# A nanobody against Desulfovibrio methionine–tRNA ligase subunit beta

Target sequence: ALQQEAPAEKAPKAAPAAEGQSGEISFDQFKAVEMRAGTVVVAEKHPNADRILRLEIDFDEGQPRQILSGLADYYKPEELVGKQVIAVLNLAPRKIRGLMSNGMVLTAEKDGKLSVLTPAAPVPNGSQIA

Starting nanobody (both chains are numbered sequentially): QVQLVESGGGSVQAGGSLRLSCAASGTTSSINAMGWFRQAPGKEREGVAALIVRTGTTYYADSVKGRFTVSLDNAKNTVYLQMNSLKPEDTALYYCAAIPEIIAIWHNDELYDYWGQGTQVTVSA

Modelled complex:
Amino acid sequence: ALQQEAPAEKAPKAAPAAEGQSGEISFDQFKAVEMRAGTVVVAEKHPNADRILRLEIDFDEGQPRQILSGLADYYKPEELVGKQVIAVLNLAPRKIRGLMSNGMVLTAEKDGKLSVLTPAAPVPNGSQIA
Amino acid sequence: QVQLVESGGGSVQAGGSLRLSCAASGTTSSINAMGWFRQAPGKEREGVAALIVRTGTTYYADSVKGRFTVSLDNAKNTVYLQMNSLKPEDTALYYCAAIPEIIAIWHNDELYDYWGQGTQVTVSA
Repeated sequence: ALQQEAPAEKAPKAAPAAEGQSGEISFDQFKAVEMRAGTVVVAEKHPNADRILRLEIDFDEGQPRQILSGLADYYKPEELVGKQVIAVLNLAPRKIRGLMSNGMVLTAEKDGKLSVLTPAAPVPNGSQIA
Repeated sequence: QVQLVESGGGSVQAGGSLRLSCAASGTTSSINAMGWFRQAPGKEREGVAALIVRTGTTYYADSVKGRFTVSLDNAKNTVYLQMNSLKPEDTALYYCAAIPEIIAIWHNDELYDYWGQGTQVTVSA
């Protein structure tokens, strides 16, 4: 929608310059991102990295999905095994330091504090996120 | 595939300003985030700032907030780092990095696929 300058002599409603301005997305764009809840069944340090964990996560797909996540500074592997997490599953696979990653675990981060996203109560593995 | 070339480094006295540039070439349509990292002698490489190409969202290390600004010129596939109020502790080799996927942990250098060769910034007292 267009923003118009009001008849009164007030500042335009233009967005602030430069940084941080997010554009709106359509619902179809949101729907294009496949997100599901799953249970971490394996967690270990990436053999060729200091700050990445190798996770195998059960999304009820017949076998666990390997996802590499930059969580090593924030979680010991034993803290994650058995925990449910939220991940994006339809990212193109990536090779990171010799291992394939098939998704992205969602986190929240502000002011140096980072937390993985998890359901408030247990849900079936593979539950869709909306 | 993607090549990154940094420029704009140099020597400056404390309180001064520098602007770094990182020109991306190759298959740049696949890049979703670009970041700046720095490494001083004897220290680990650390994230300085990052920008999400599609949304313009920016991130900054606490040590540079309010002094550094990252920006993007999409037409030139170039990301900039404007560094104001420079301090001797900002002395480091500054690297540009890029990743084809949006990442949740922008400051984890091990998640970035493409790297420039670095440009030196030296801030004298």

All structures here, and every gain, loss or lack of change in binding, are computed estimates rather than measurements.

## CDR3 contacts and a CDR2 position

Q: Imagine a version that differs from the parent, the best design so far, only by Ile105Ser and Asn108Ser in CDR3. How would its affinity compare?

A: Predicted affinity is far lower, so the starting design remains the parent. Its Ile105 packs against target Gly70 and Leu114, and its Asn108 hydrogen-bonds to the backbone of target Arg51. The variant cannot be placed with confidence. Serine may be too short for either job, but this trial cannot separate the two replacements.

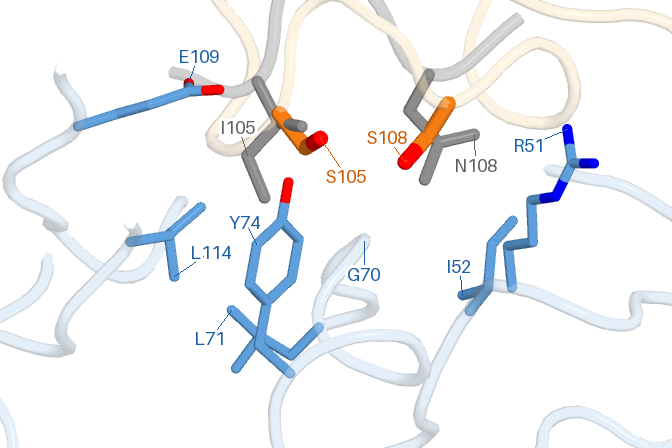
Ile105Ser and Asn108Ser near target Arg51, Gly70 and Leu114, with old side chains gray, new ones orange and target residues blue. In every panel, a dashed line is a polar contact in that particular model; the description keeps to bonds found in a majority of the models.

Q: Relative to the parent, is the CDR3 variant Glu101Arg a tighter or a looser binder?

A: Much looser, by prediction. Binder Glu101 lies against target Arg94, and with arginine no reliable pose emerges. Putting a positive charge beside another probably causes repulsion.

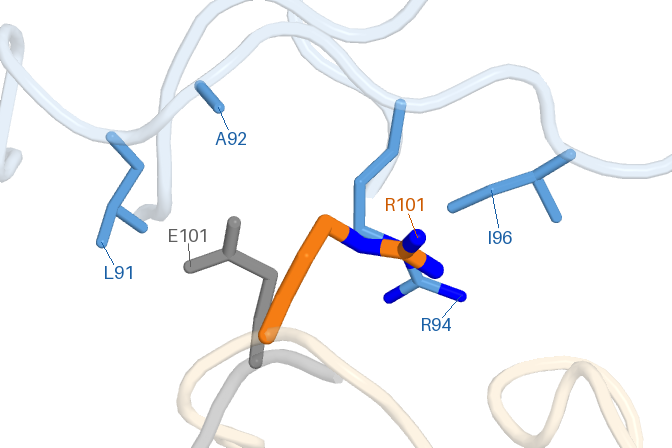
Glu101Arg, laid onto the parent's pose, near target Leu91, Arg94 and Ile96.

Q: Do Arg54Lys in CDR2 and Ile99Val in CDR3 together affect binding?

A: They seem to: predicted binding improves, and both are carried forward in the new parent. Binder Arg54 has no consistent contact, while lysine just brushes target Gln3. Binder Ile99 packs on target Arg94, which the smaller valine only grazes. The pose shifts, but these contacts do not explain the gain, and neither replacement can take the credit alone.

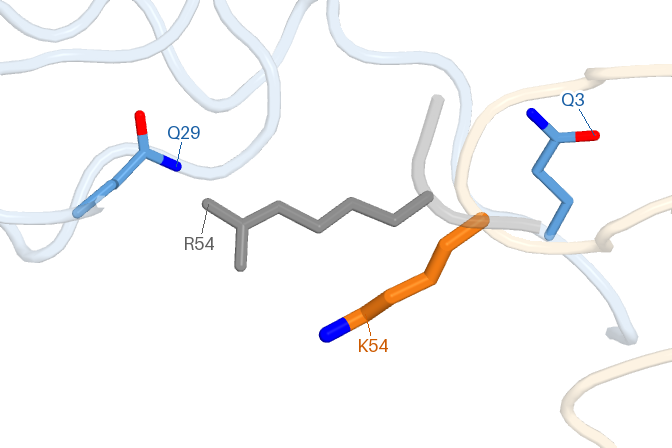
Arg54Lys with target Gln3 and Gln29.

## CDR3 around target Arg94 and Arg51

Q: Would dropping Tyr112Arg from the panel mean missing a better binder?

A: No, predicted binding declines sharply. Binder Tyr112 makes only glancing contact with target Arg94, yet the arginine variant has no dependable pose. The added positive charge may be unwelcome there, or the ring may help support CDR3.

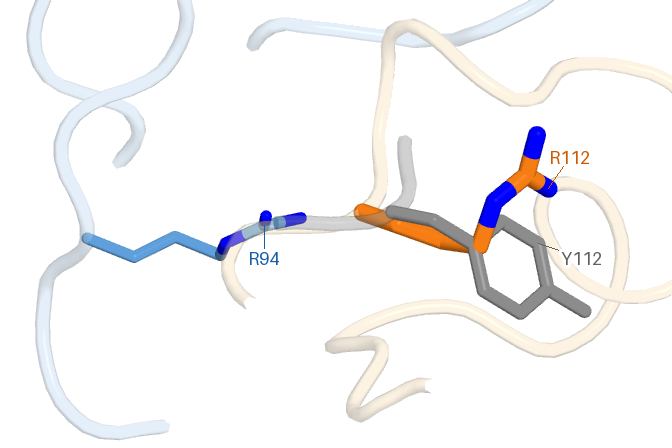
Tyr112Arg beside target Arg94.

Q: Do Ile103Thr and Leu111Gln together hurt binding?

A: Yes, badly, in the prediction. At binder position 103, threonine packs on target Arg94, which isoleucine only skims. At 111, glutamine keeps leucine's backbone hydrogen bond to Arg94 but loses its packing on target Ile52.

Elsewhere, binder Ala104 and Ile105 lose their packing on target Met104 and Gly70, respectively, and binder Glu101 trades packing on Arg94 for a backbone hydrogen bond. In the framework, Asp62 gains a hydrogen bond to the backbone of target Asp111, while Glu44 approaches the like charge of target Asp73. Lost nonpolar packing is a plausible cause, though the replacements' shares are unknown.

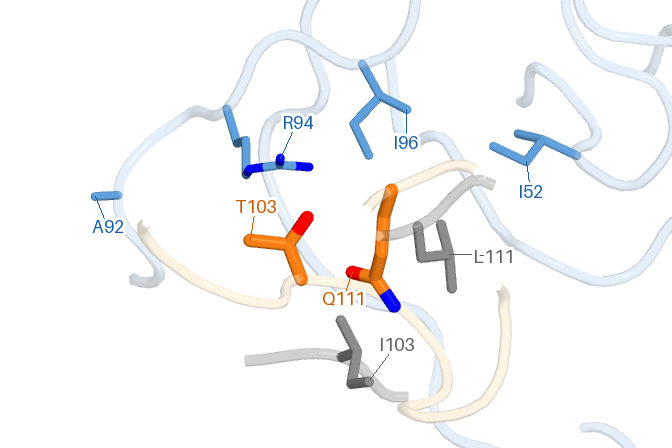
Leu111Gln and Ile103Thr near target Ile52, Arg94 and Ile96.

Q: Is Asp109Glu a gain, a loss or neutral for binding?

A: A large predicted loss. Binder Asp109 forms a salt bridge with target Arg51, whereas glutamate hardly reaches that residue, and the pose shifts. The charge is the same, so the extra methylene probably puts the carboxylate out of position.

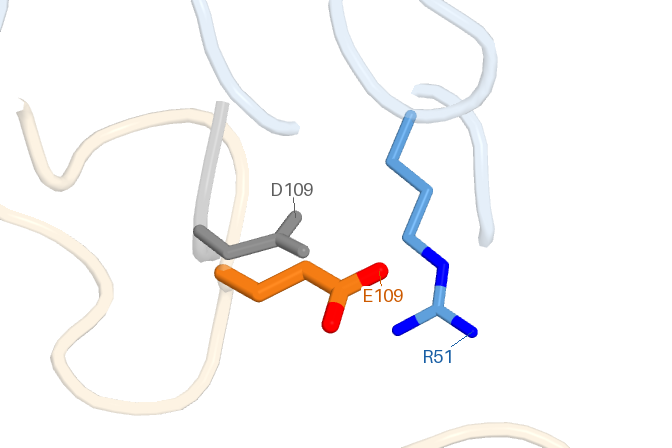
Asp109Glu beside target Arg51.

Q: Imagine changing the parent only by Glu110Met. How would affinity compare?

A: It is expected to be far lower. Binder Glu110 packs against target Ala49, Asp50, Arg51, Ile52 and Arg97. Although close to the negative charge of Asp50, it hydrogen-bonds to the backbones of Asp50 and Arg51 and forms a salt bridge with Arg97. The methionine variant yields no trustworthy pose. Methionine is similar in size but has no carboxylate, which suggests that these polar bonds anchor the loop.

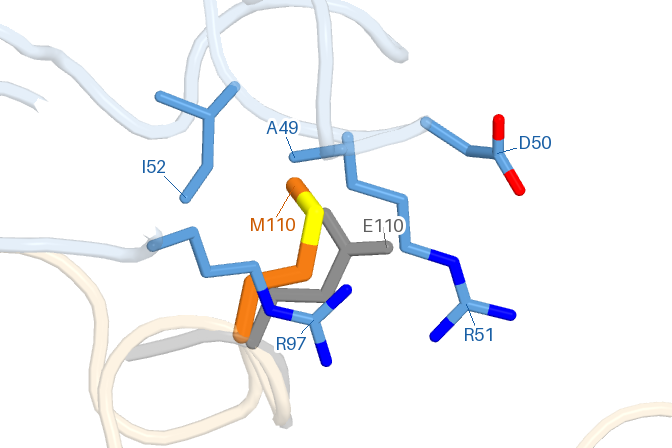
Glu110Met, laid onto the parent's pose, among target Ala49, Asp50, Arg51, Ile52 and Arg97.

Q: Is Ile102Pro a tighter or a looser binder than the parent?

A: Tighter, by prediction, and it becomes the parent. At this binder position, isoleucine and proline both make only faint contact with target Leu91, Arg94 and Met104, although the pose shifts. The contacts therefore do not explain the gain. Proline restricts the backbone and may hold CDR3 in a useful shape.

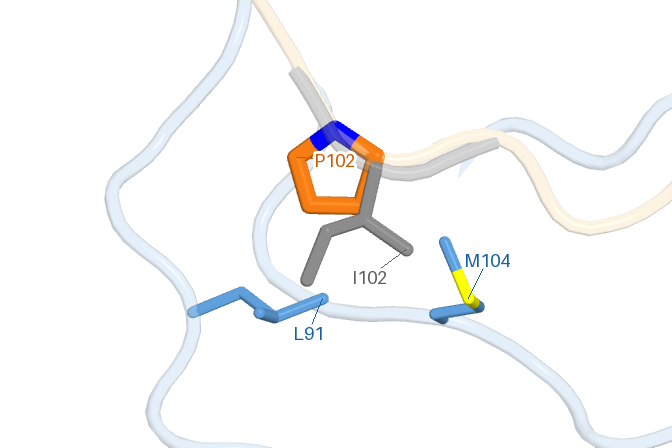
Ile102Pro near target Leu91 and Met104.

Q: Do Asn108Tyr and Tyr112Phe together affect binding?

A: They appear to: predicted binding weakens greatly. In the current parent, Asn108 hydrogen-bonds to the backbones of target Arg51 and Gly70, and Tyr112 grazes target Arg94. The variant cannot be reliably positioned. A bulky ring at 108 may be unable to replace the compact amide, but the hydroxyl lost at 112 could also matter.

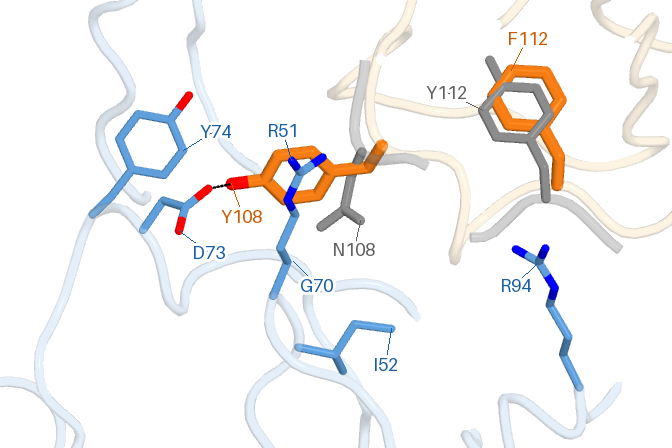
Asn108Tyr and Tyr112Phe near target Arg51, Gly70 and Arg94.

Q: If I leave out Ile103Ser, do I miss a better binder?

A: No, predicted binding declines. Binder Ile103 lightly touches target Arg94 and Met104, and serine keeps only the first contact. As the pose shifts, binder Glu101 exchanges its salt bridge with Arg94 for a backbone hydrogen bond, and binder Leu111 gains packing on target Ile96. Isoleucine may matter mainly by positioning its neighbors.

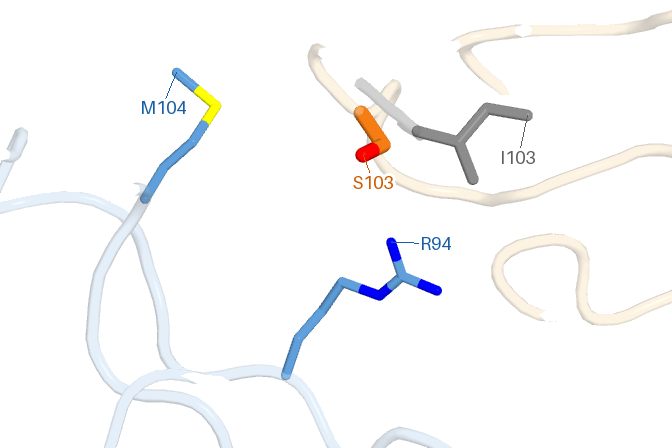
Ile103Ser near target Arg94 and Met104.

Q: Does Leu111Phe hurt binding?

A: Yes, according to the prediction. Phenylalanine retains leucine's packing on target Ile52 and its backbone hydrogen bond to target Arg94, and adds packing on target Ser69, Gly70 and Ile96. However, the pose shifts and binder Asn108 loses its hydrogen bond to Gly70. The larger ring seems to make its extra contacts at the expense of the surrounding fit.

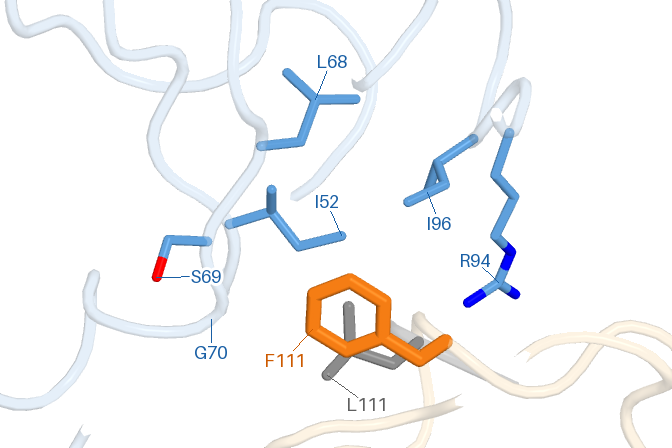
Leu111Phe among target Ile52, Ser69, Gly70, Arg94 and Ile96.

Q: Would you label Glu110Asp a gain, a loss or neutral?

A: A predicted loss, though milder than with methionine. Aspartate keeps the hydrogen bonds to the backbones of target Asp50 and Arg51, the salt bridge with target Arg97, and packing on target Ala49 and Ile52. It avoids the close approach to Asp50's charge but no longer packs on Asp50, Arg51 or Arg97. Together, the two variants suggest that the carboxylate matters most and that glutamate's length improves the fit.

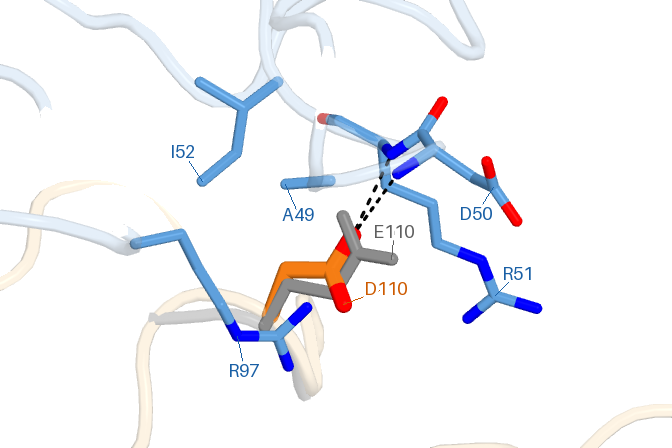
Glu110Asp among target Ala49, Asp50, Arg51, Ile52 and Arg97.

Q: Suppose the only difference from the parent is Tyr112Val. How would affinity compare?

A: Computed affinity is far lower. Valine loses tyrosine's slight contact with target Arg94, the pose shifts, and binder Leu111 gains packing on target Ile96. These small contact changes hardly explain the drop. Since neutral valine and charged arginine both fare badly, tyrosine may be needed to support the loop.

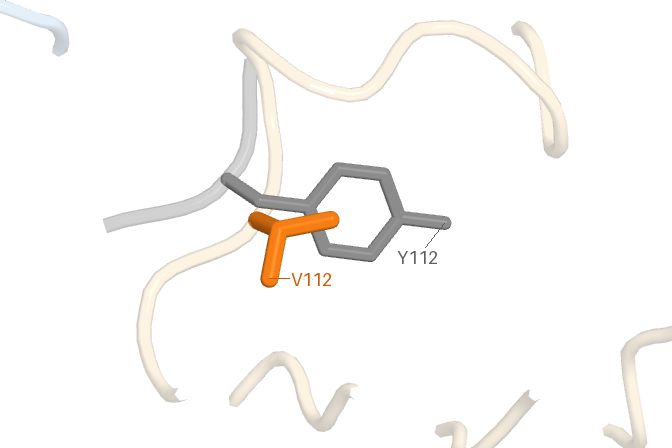
Tyr112Val, with no target residue close enough to be drawn.

## The strand around target Thr107, and CDR2

Q: Relative to the parent, does Ala104Asn bind more tightly or more loosely?

A: More tightly, by prediction, so it is carried forward. Binder Ala104 packs on target Met104. Asparagine keeps that contact and adds a hydrogen bond to the backbone of target Val105, with a shift in pose. Its amide can engage a backbone group as alanine's methyl cannot, which probably accounts for the gain.

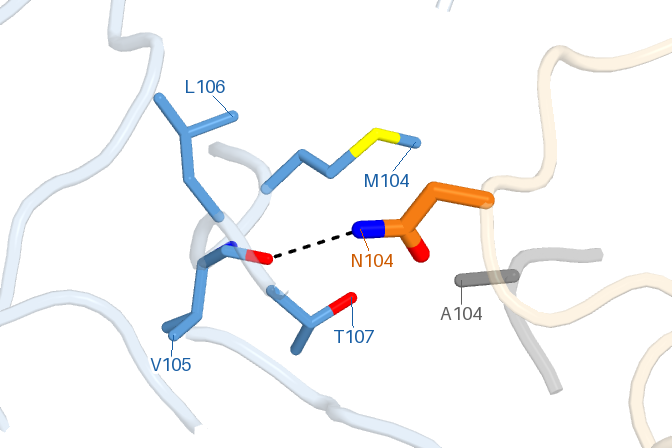
Ala104Asn beside target Met104, Val105, Leu106 and Thr107.

Q: Does Tyr59Glu in CDR2 affect binding?

A: It does not appear to: predicted binding is about the same, and the parent stays. The pose shifts, but neither tyrosine nor glutamate holds a lasting contact with the target, which may be why the change is tolerated.

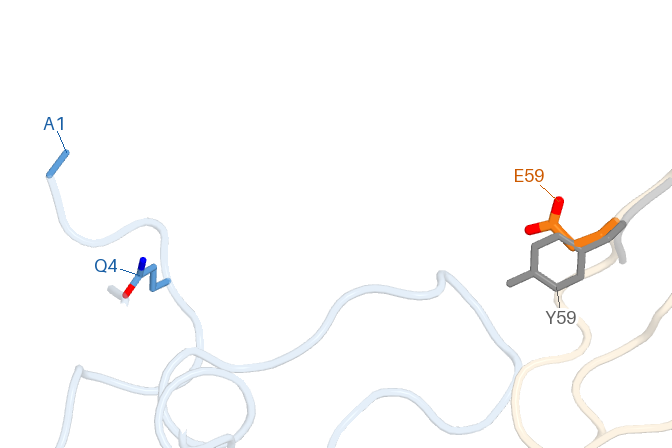
Tyr59Glu with target Ala1 and Gln4.

Q: Would skipping the pair Ile103Val and Ile105Tyr mean missing a better binder?

A: No, predicted binding falls steeply. Valine at binder position 103 loses the light contacts with target Arg94 and Met104. Tyrosine at 105 keeps isoleucine's packing on target Gly70 and Leu114 and extends it to target Ser69, Leu71 and Thr107. The pose shifts, and binder Asn108 loses its hydrogen bond to Gly70, as it does with Leu111Phe. Crowding near Gly70 is plausible, but the trimming at 103 may also contribute.

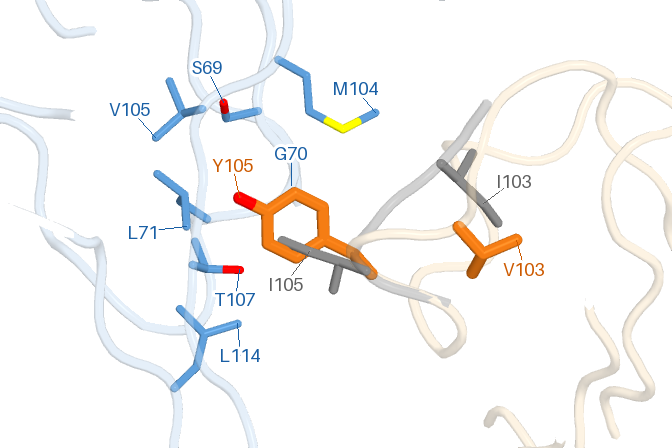
Ile105Tyr and Ile103Val near target Gly70, Met104, Thr107 and Leu114.

## The whole interface

The best design overall carries Arg54Lys, Ile99Val, Ile102Pro and Ala104Asn. It is predicted to bind far better than the starting nanobody, with a confidently modelled interface.

Final sequence: QVQLVESGGGSVQAGGSLRLSCAASGTTSSINAMGWFRQAPGKEREGVAALIVKTGTTYYADSVKGRFTVSLDNAKNTVYLQMNSLKPEDTALYYCAAVPEPINIWHNDELYDYWGQGTQVTVSA

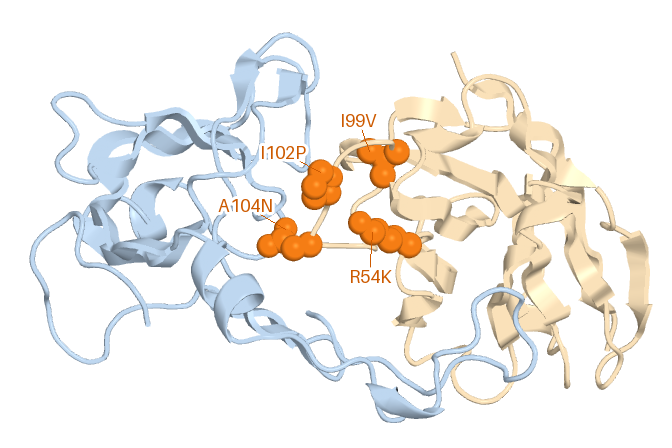
The final complex, with the target pale blue, the binder pale orange and the side chains that differ from the start shown as orange spheres.

## What this target wants from a binder

The predictions favor an interface carried by CDR3, with acidic side chains facing the target's arginines. Binder Glu110 pairs with Arg97 and bonds to the backbones of Asp50 and Arg51, binder Asp109 pairs with Arg51, and binder Glu101 pairs with Arg94. Length matters as well as charge: aspartate is preferred at 109 and glutamate at 110. Binder Asp113 also forms a salt bridge with Arg94, and binder His107 packs on target Tyr74 and hydrogen-bonds to target Glu109, but neither is varied here.

The models also favor compact amides against the target's backbone, with binder Asn104 at Val105 and binder Asn108 at Arg51 and Gly70. Medium-sized aliphatic side chains suit the nonpolar contacts, with binder Ile105 on Gly70 and Leu114 and binder Leu111 on Ile52. The evidence for positions 105 and 108 comes only from paired replacements. Binder Pro102, Ile103 and Tyr112 are favored despite little direct contact, perhaps for loop shape, while Lys54 and Val99 are supported only as a pair.

The predictions argue against arginine at binder positions 101 and 112 near target Arg94, against removing the carboxylate at 110, and against shrinking 103 or 112. They also discourage larger aromatic rings near target Gly70, where extra packing comes with a lost hydrogen bond and weaker predicted binding.